Editing a nanobody against a Burkholderiaceae DUF1840 protein

The starting design was a 121-residue nanobody with no reliably predicted way of sitting on its target, a DUF1840 domain-containing protein from Burkholderiaceae. All structures and changes in binding here were computed rather than measured. Residues are numbered sequentially along each chain, without an antibody numbering scheme.

Target sequence: MIHQFQTKNAAPVIMLDDLTHRIFNAIGRPFENQGIFLPEQIPGYIERLQAAINAEQNSATSSSASDDDDQSAGLSPLGRRAYPFLELLRRAQESQEPVIWGT

Starting nanobody: QVQLVESGGGLVQPGGSLRLSCAASGRSFSNYSTNWVRQPPGKGLEWVSGIGPGGDETTYADSVEGRFTIIRDNDKKMVYLQMTSLKTEDTAVYYCAKGLSAGGDGAGFYEGQGTQVTVSS

A model of the two together, with the target as the first chain:
């Protein structure tokens, strides 16, 4: 199932269930099929998502056979997959707008 | 701006074959994974198949594995979905999407008009 996330004056972001659940787990928010991030919540969610990306990067470097794969130079799988969603959150933060989904 | 244009859909009988095409415009195509997603009538979008930028990483949904093949031609900026042994449940509008992951679990899809596939007697 694909979920669509929106904020005013920005392009929507589409994500599959697996990525959506991983992001919501990382930010400490239970996922429901519809909801809202209030503008005051968004800075905390950005920090938590970035921290999870950083933590996965450190773990992958330690536990992978190698991060010798040049195209993934320092980026975690979560970081690469989540980048458009993180950008959406940053745009919403800058505009002080909510993020909505499931409408 | 980058846009993906789908084509090659049509009406086929069960057990038939069809090849979908995804033509990219813009220069970023070869740097990103490309995925097929579909929307069956009255349902949400579901992921079908993905291919990495180099063409070596291919993934398939369980429901299509063994029947569908995803192929990439970076010189022509094309991705194809070769479909065989088609079933009525494969009836959907098919979209190609640009993602950062070959597994189809990336974000940042581009929306096209899609191409209709109808599998019916």
């Amino acid at each position: 199932m694909i979920h669509q996330f929106q904020t005013k004056n920005a392009a929507p972001v589409i994500m599959l269930d697996d990525l959506t659940h991983r992001i919501f787990n990382a930010i400490g928010r239970p996922f429901e099929n519809q909801g809202i991030f209030l503008p005051e919540q968004i800075p905390g969610y950005i920090e938590r998502l970035q921290a999870a990306i950083n933590a996965e990067q450190n773990s992958a470097t330690s536990s992978s056979a190698s991060d010798d794969d040049d195209q993934s130079a320092g980026l975690s799988p979560l970081g690469r997959r989540a980048y458009p969603f993180l950008e959406l959150l940053r745009r919403a933060q800058e505009s002080q707008e909510p993020v909505i989904w499931g409408t | 701006q980058v846009q993906l244009v789908e084509s090659g859909g049509g009406l086929v009988q069960p057990g038939g074959s069809l090849r979908l095409s995804c033509a990219a415009s813009g220069r970023s195509f070869s740097n990103y994974s490309t995925n097929w997603v579909r929307q069956p009538p009255g349902k949400g979008l579901e992921w079908v198949s993905g291919i990495g930028p180099g063409g070596d990483e291919t993934t398939y949904a369980d429901s299509v594995e063994g029947r569908f093949t995803i192929i990439r031609d970076n010189d022509k900026k094309m991705v194809y979905l070769q479909m065989t042994s088609l079933k009525t449940e494969d009836t959907a509008v098919y979209y190609c999407a640009k993602g950062l992951s070959a597994g189809g679990d990336g974000a940042g899809f581009y929306e096209g008009q899609g191409t209709q596939v109808t599998v019916s007697s």

The first variant combined L100G and G108K in CDR3, the nanobody's third binding loop, and came out behind the start in the prediction. It removed a hydrophobic side chain and added a positive charge, but neither design settled on the target, so contacts could not explain the loss.

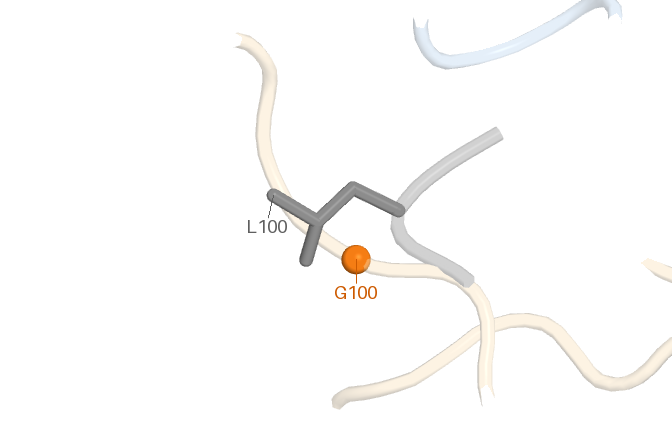
L100G, with the old binder laid onto the new pose, is shown with old in gray and new in orange, while target residues, otherwise blue, are too distant to be drawn. In every panel, a dashed line is a polar contact in that particular model; the discussion ignores those that don't recur across predictions.

D105L with F109H, also in CDR3, left predicted binding about where it started. An acid became hydrophobic and an aromatic ring became more polar, yet the nanobody's placement remained uncertain. Neither edit was kept.

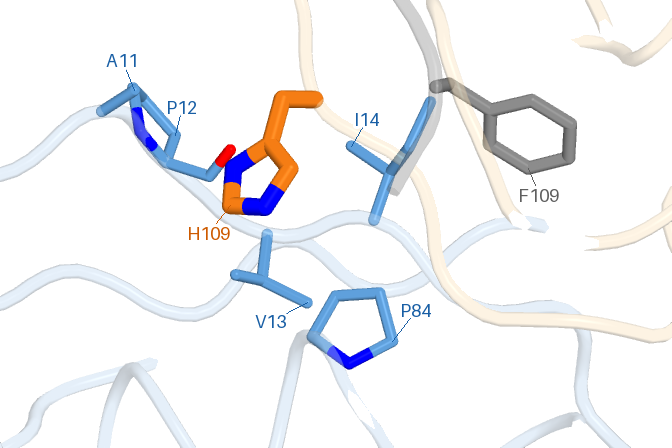
F109H is shown with target residues Ala11, Pro12, Val13, Ile14 and Pro84.

G103Y, in the middle of CDR3, was favored by the calculation and became the running best. The nanobody now had a defined pose, although its new Tyr103 made no consistent contact with the target. Replacing a flexible glycine may have narrowed the shapes open to the loop, but the contacts themselves offered no explanation.

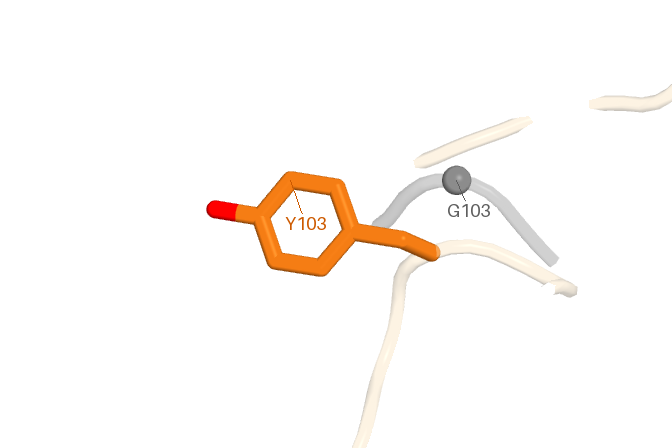
G103Y is shown with no target residue near enough to be drawn.

Adding Y32R in the first binding loop, CDR1, and Y110H at the end of CDR3 gave a variant predicted to bind far more weakly. The binder's Tyr32 had only grazed the target's Gln71 and Tyr83. Its Tyr110 had rested against target residues Gln4, Pro12 and Ile14, with a hydrogen bond to Gln4 and a backbone hydrogen bond to Pro12. No dependable pose survived. Position 110 had more to lose, though the two edits were not separated.

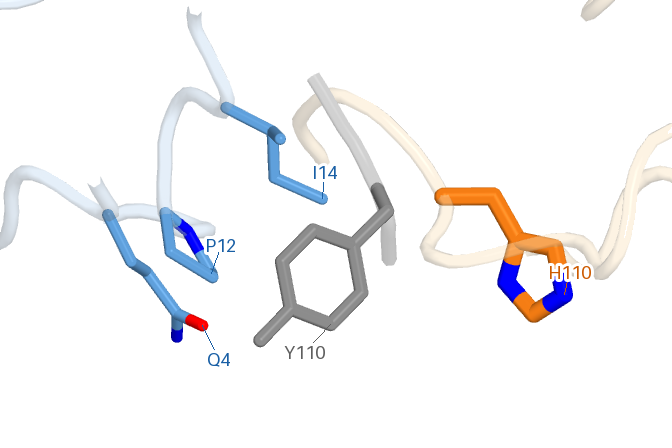
Y110H is shown beside the target's Gln4, Pro12 and Ile14.

D105K came out far behind the running best in the prediction. The binder's Asp105 had lain against Arg81, in a target helix, forming both a salt bridge and a backbone hydrogen bond. With lysine the pose became uncertain, plausibly because an attraction to that arginine had turned into repulsion.

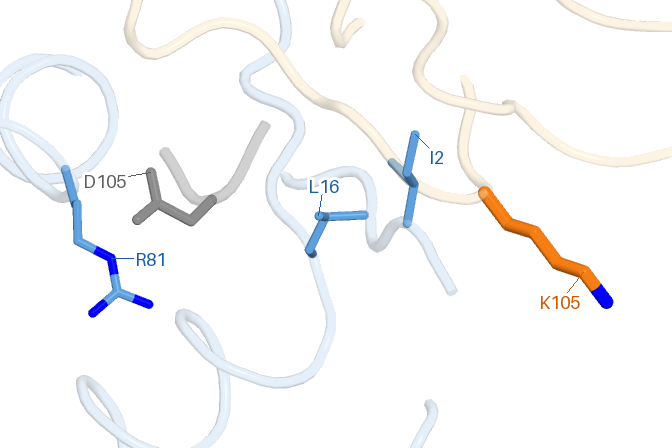
D105K, laid onto the earlier design's pose, is shown with the target's Ile2, Leu16 and Arg81.

S101R was strongly disfavored by the calculation. The binder's Ser101 had no lasting target contact, yet with arginine the nanobody could no longer be placed reliably. No lost serine contact accounted for this, although a long, positive side chain may have been hard to accommodate there.

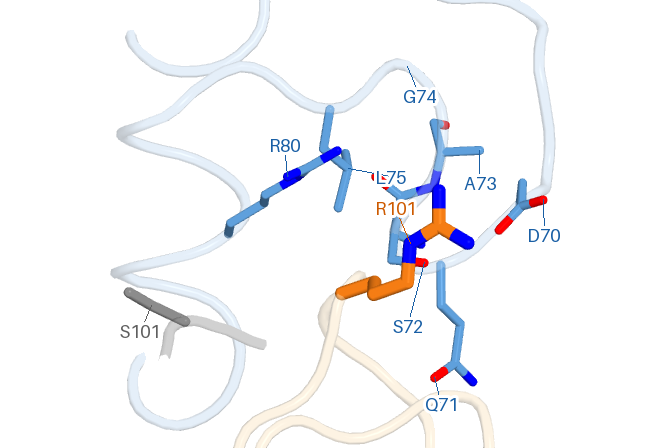
S101R, laid onto the earlier design's pose, is shown with target residues Asp70 through Leu75 and Arg80.

With A107Y, the nanobody was predicted to bind more weakly. Its Ala107 had nestled against the target's Met15 and Pro84 while sharing a backbone hydrogen bond with Arg81. Tyrosine left no clear pose, suggesting that a space suited to a methyl group could not take an aromatic ring.

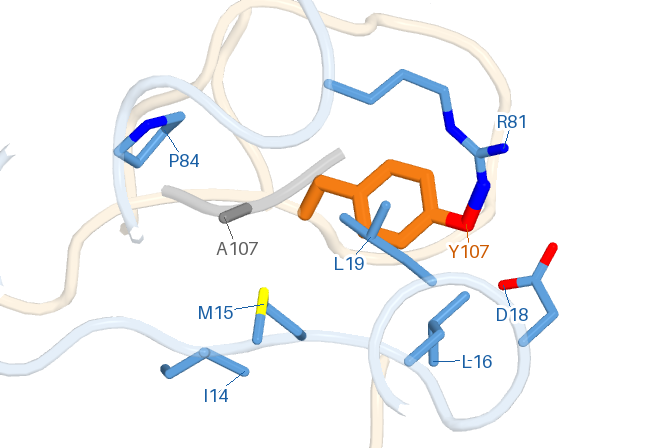
A107Y is shown among target residues including Met15, Leu19, Arg81 and Pro84.

G106Q came out behind in the prediction. The binder's Gly106 had brushed the target's Ile14, Met15, Leu19 and Arg81, whereas the glutamine version found no settled position. The loop may have needed glycine's small size or backbone freedom to pass so close to the surface.

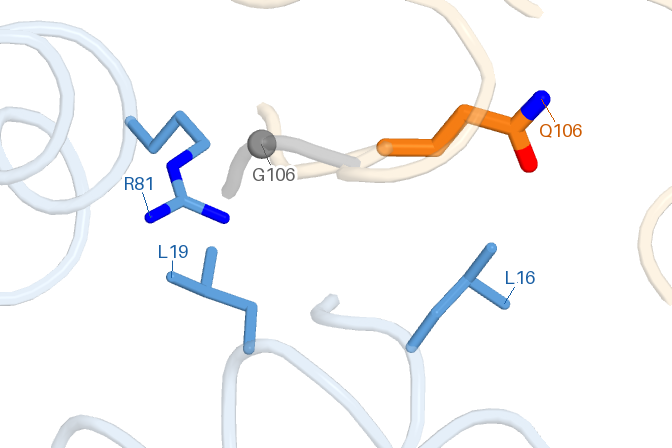
G106Q is shown with the target's Leu16, Leu19 and Arg81.

G108L was predicted to bind far more tightly and joined G103Y in the running best. The binder's Gly108 had offered only a backbone hydrogen bond to Ile14, on a target strand. Leucine kept that bond and laid its side chain against the same isoleucine. The added hydrophobic contact probably drove the gain, which came even though the binder's Tyr110 lost its hydrogen bond to the target's Gln4.

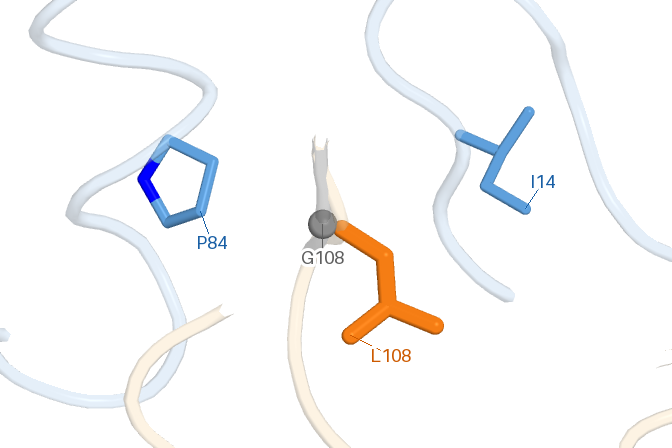
G108L is shown with the target's Ile14 and Pro84.

Together, G104M and D105M fell far behind the new running best in the prediction. The binder's Met104 made fuller contact with the target's Leu16 than glycine had. Its Met105 retained the backbone hydrogen bond to the target's Arg81 but gave up the salt bridge and packing. The extra hydrophobic contact apparently could not make up for that loss.

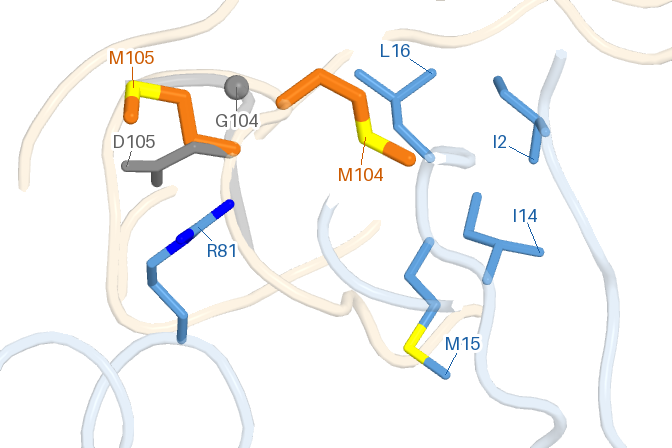
G104M and D105M are shown with the target's Ile2, Ile14, Met15, Leu16 and Arg81.

D105Q with G106D moved the negative charge one position along the loop, and the calculation heavily disfavored it. The binder's Gln105 kept the backbone bond to the target's Arg81 and leaned on its Leu16, while the new Asp106 took over the salt bridge and packing with Arg81. Simply having a salt bridge was therefore not enough. Its geometry may have mattered, or the cost may have come from losing Gly106, as G106Q had suggested.

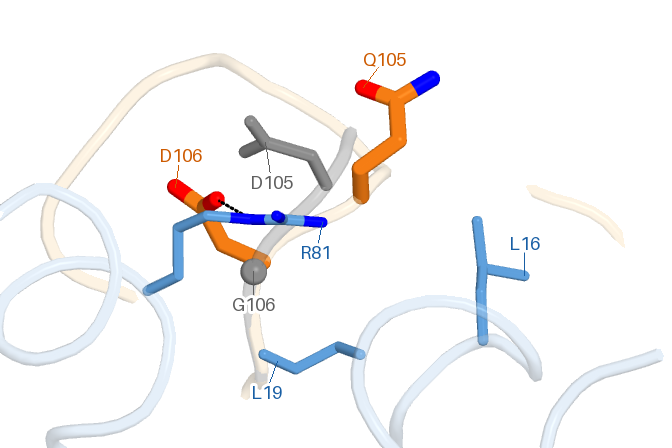
D105Q and G106D are shown with the target's Leu16, Leu19 and Arg81.

L100W weakened predicted binding. The binder's Leu100 had rested on Arg80 and Tyr83 of the target helix, and tryptophan kept both while also reaching Pro84. However, the binder's Phe109 lost its contact with the target's Tyr83. The larger ring seems to have gained surface at a neighbor's expense.

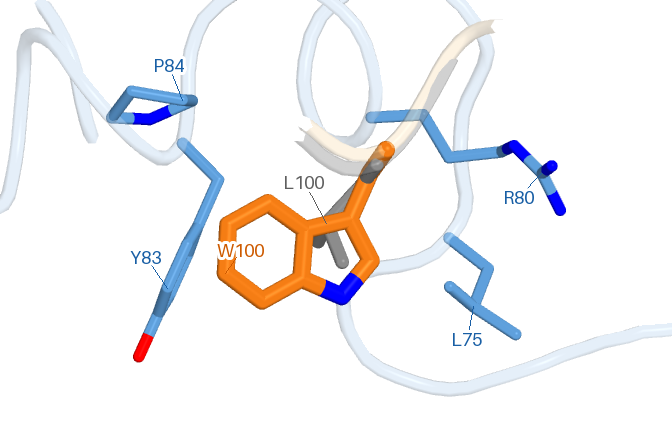
L100W is shown with the target's Leu75, Arg80, Tyr83 and Pro84.

N31Y and Y110L came out far ahead in the prediction, and both were carried forward into the running best. Binder position 31, in CDR1, had no stable target contact before or after. The binder's Leu110 preserved the backbone bond to the target's Pro12 and the contact with Ile14, while dropping tyrosine's packing against Gln4 and Pro12. Leucine may have fitted better beside the strand, but no new contact explained the gain, and neither edit could be credited alone.

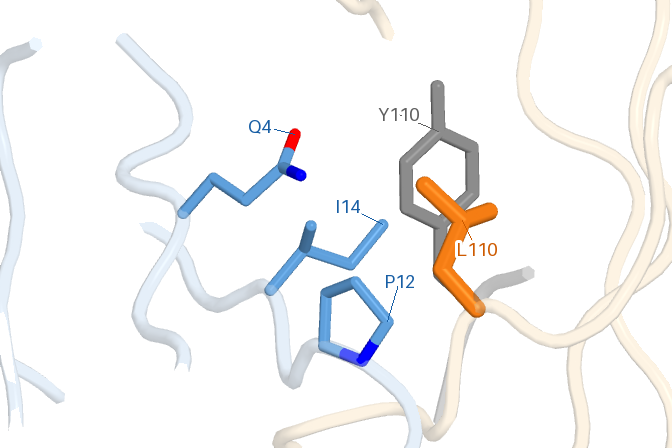
Y110L is shown beside the target's Gln4, Pro12 and Ile14.

The variant carrying G99Y and L110W was predicted to bind much more weakly. The binder's Gly99 had lightly touched the target's Pro84, and its Leu110 had held the strand at Pro12 and Ile14. With two large aromatic residues in their place, the pose became unreliable. Crowding at either site was a reasonable explanation.

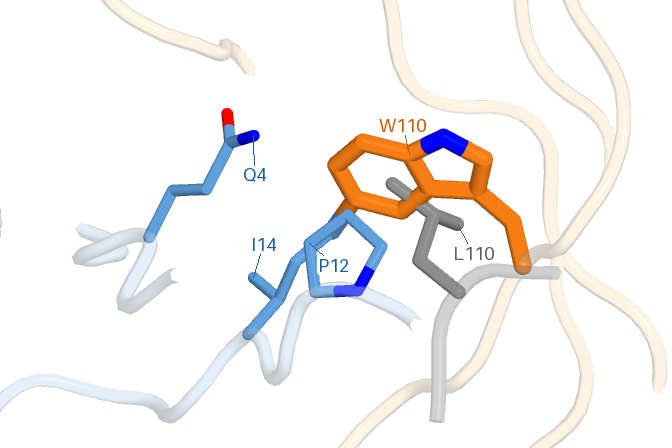
L110W is shown beside the target's Gln4, Pro12 and Ile14.

L100S put the design far behind in the prediction. Serine still touched the target's Arg80 but lost leucine's contact with Tyr83. Taken with the tryptophan result, this suggested that binder position 100 needed enough hydrophobic bulk to reach the tyrosine, but not so much that it disturbed nearby packing.

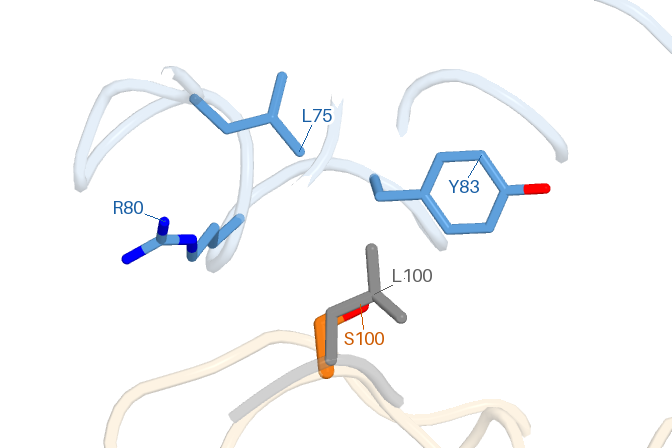
L100S is shown with the target's Leu75, Arg80 and Tyr83.

Pairing A107L with L108V was sharply disfavored by the calculation. The binder's Ala107 and Leu108 had made backbone bonds to the target's Arg81 and Ile14 and covered Ile14, Met15 and Pro84. Afterward there was no trustworthy pose. Leucine may have overfilled position 107, as tyrosine seemed to, although the shorter, beta-branched valine could also have contributed.

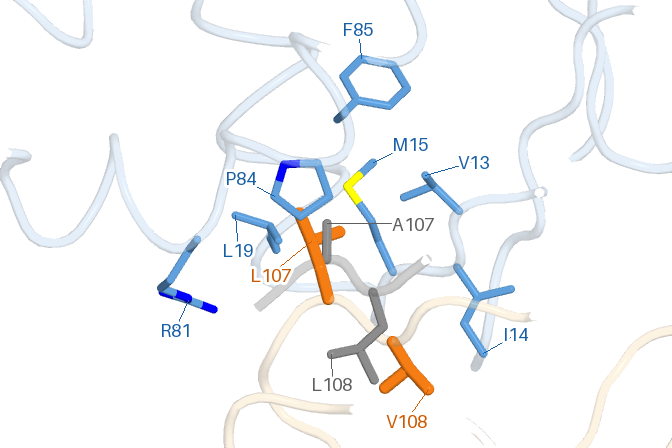
A107L and L108V are shown among target residues including Ile14, Met15, Arg81 and Pro84.

L108Y came out about level in the prediction, so leucine stayed. Tyrosine maintained both the backbone bond and the side-chain contact with the target's Ile14, although the nanobody's framework residue Leu45 no longer lay against that isoleucine. The position appeared to tolerate different shapes that could cover Ile14.

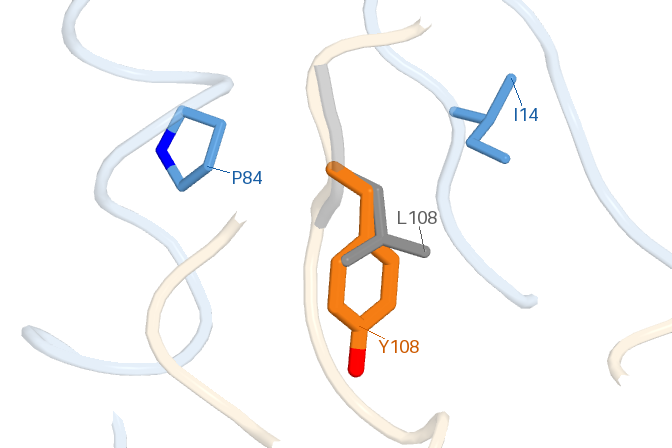
L108Y is shown with the target's Ile14 and Pro84.

With L100F and L108K, predicted binding was far weaker. The two binder leucines had engaged the target's Arg80, Tyr83 and Ile14, but neither replacement held a steady contact. The nanobody shifted, and its Phe109 came away from the target's Tyr83. A charge beside hydrophobic Ile14 and a rigid ring against the helix were both possible causes.

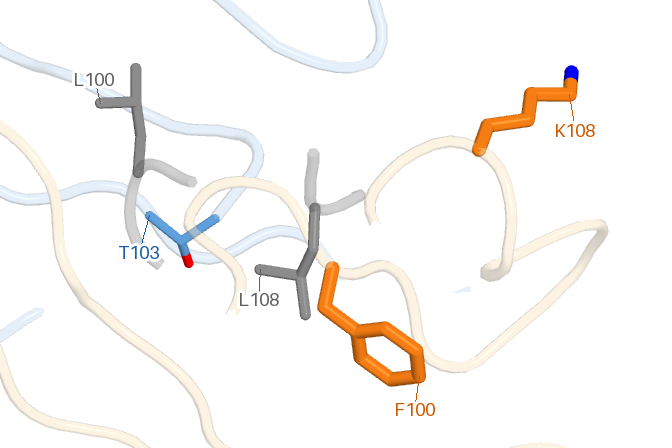
L100F and L108K are shown with the target's Thr103, with the old binder laid onto the new pose.

The best design overall carried N31Y, G103Y, G108L and Y110L. It had a confidently modelled interface and was predicted to bind far more tightly than the start.

Final nanobody: QVQLVESGGGLVQPGGSLRLSCAASGRSFSYYSTNWVRQPPGKGLEWVSGIGPGGDETTYADSVEGRFTIIRDNDKKMVYLQMTSLKTEDTAVYYCAKGLSAYGDGALFLEGQGTQVTVSS

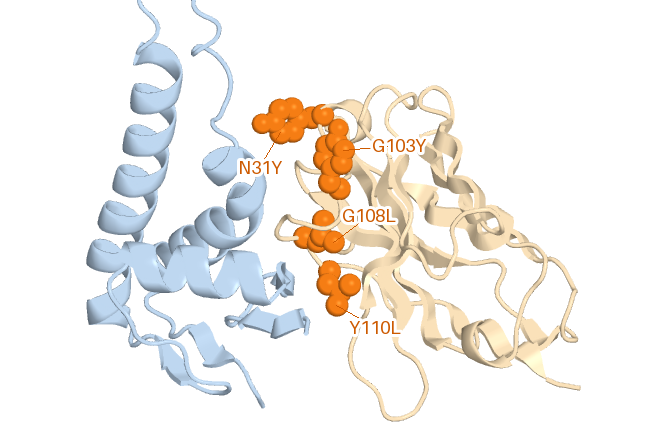
The whole final complex is shown with the target in pale blue, the binder in pale orange and the side chains changed by N31Y, G103Y, G108L and Y110L as orange spheres.

For this target, the predictions favored a CDR3 that held both the stretch from Pro12 to Met15 and the helical surface from Arg80 to Glu87. Along the first, binder positions 108 and 110 supplied backbone hydrogen bonds and hydrophobic cover for the target's Ile14, helped by framework residues Val37 and Leu45. Leucine or tyrosine suited 108, and the best design had leucine at 110. Against the helix, the favored binder had a medium-sized hydrophobic Leu100 on Arg80 and Tyr83, an acidic Asp105 paired with Arg81, and a small Ala107 against Pro84 and Met15. Its aromatic Phe109 spanned both surfaces, touching the target's Val13, Tyr83, Pro84 and Glu87.

Once that pose was established, the predictions disfavored variants that removed the binder's acid at 105, enlarged Gly106 or Ala107, or made position 100 much smaller or larger. Lysine at 108 and tryptophan at 110 also looked risky, though both appeared only in paired edits. Binder residues without steady target contacts mattered too, as the calculation preferred tyrosine to glycine at 103 and serine to arginine at 101.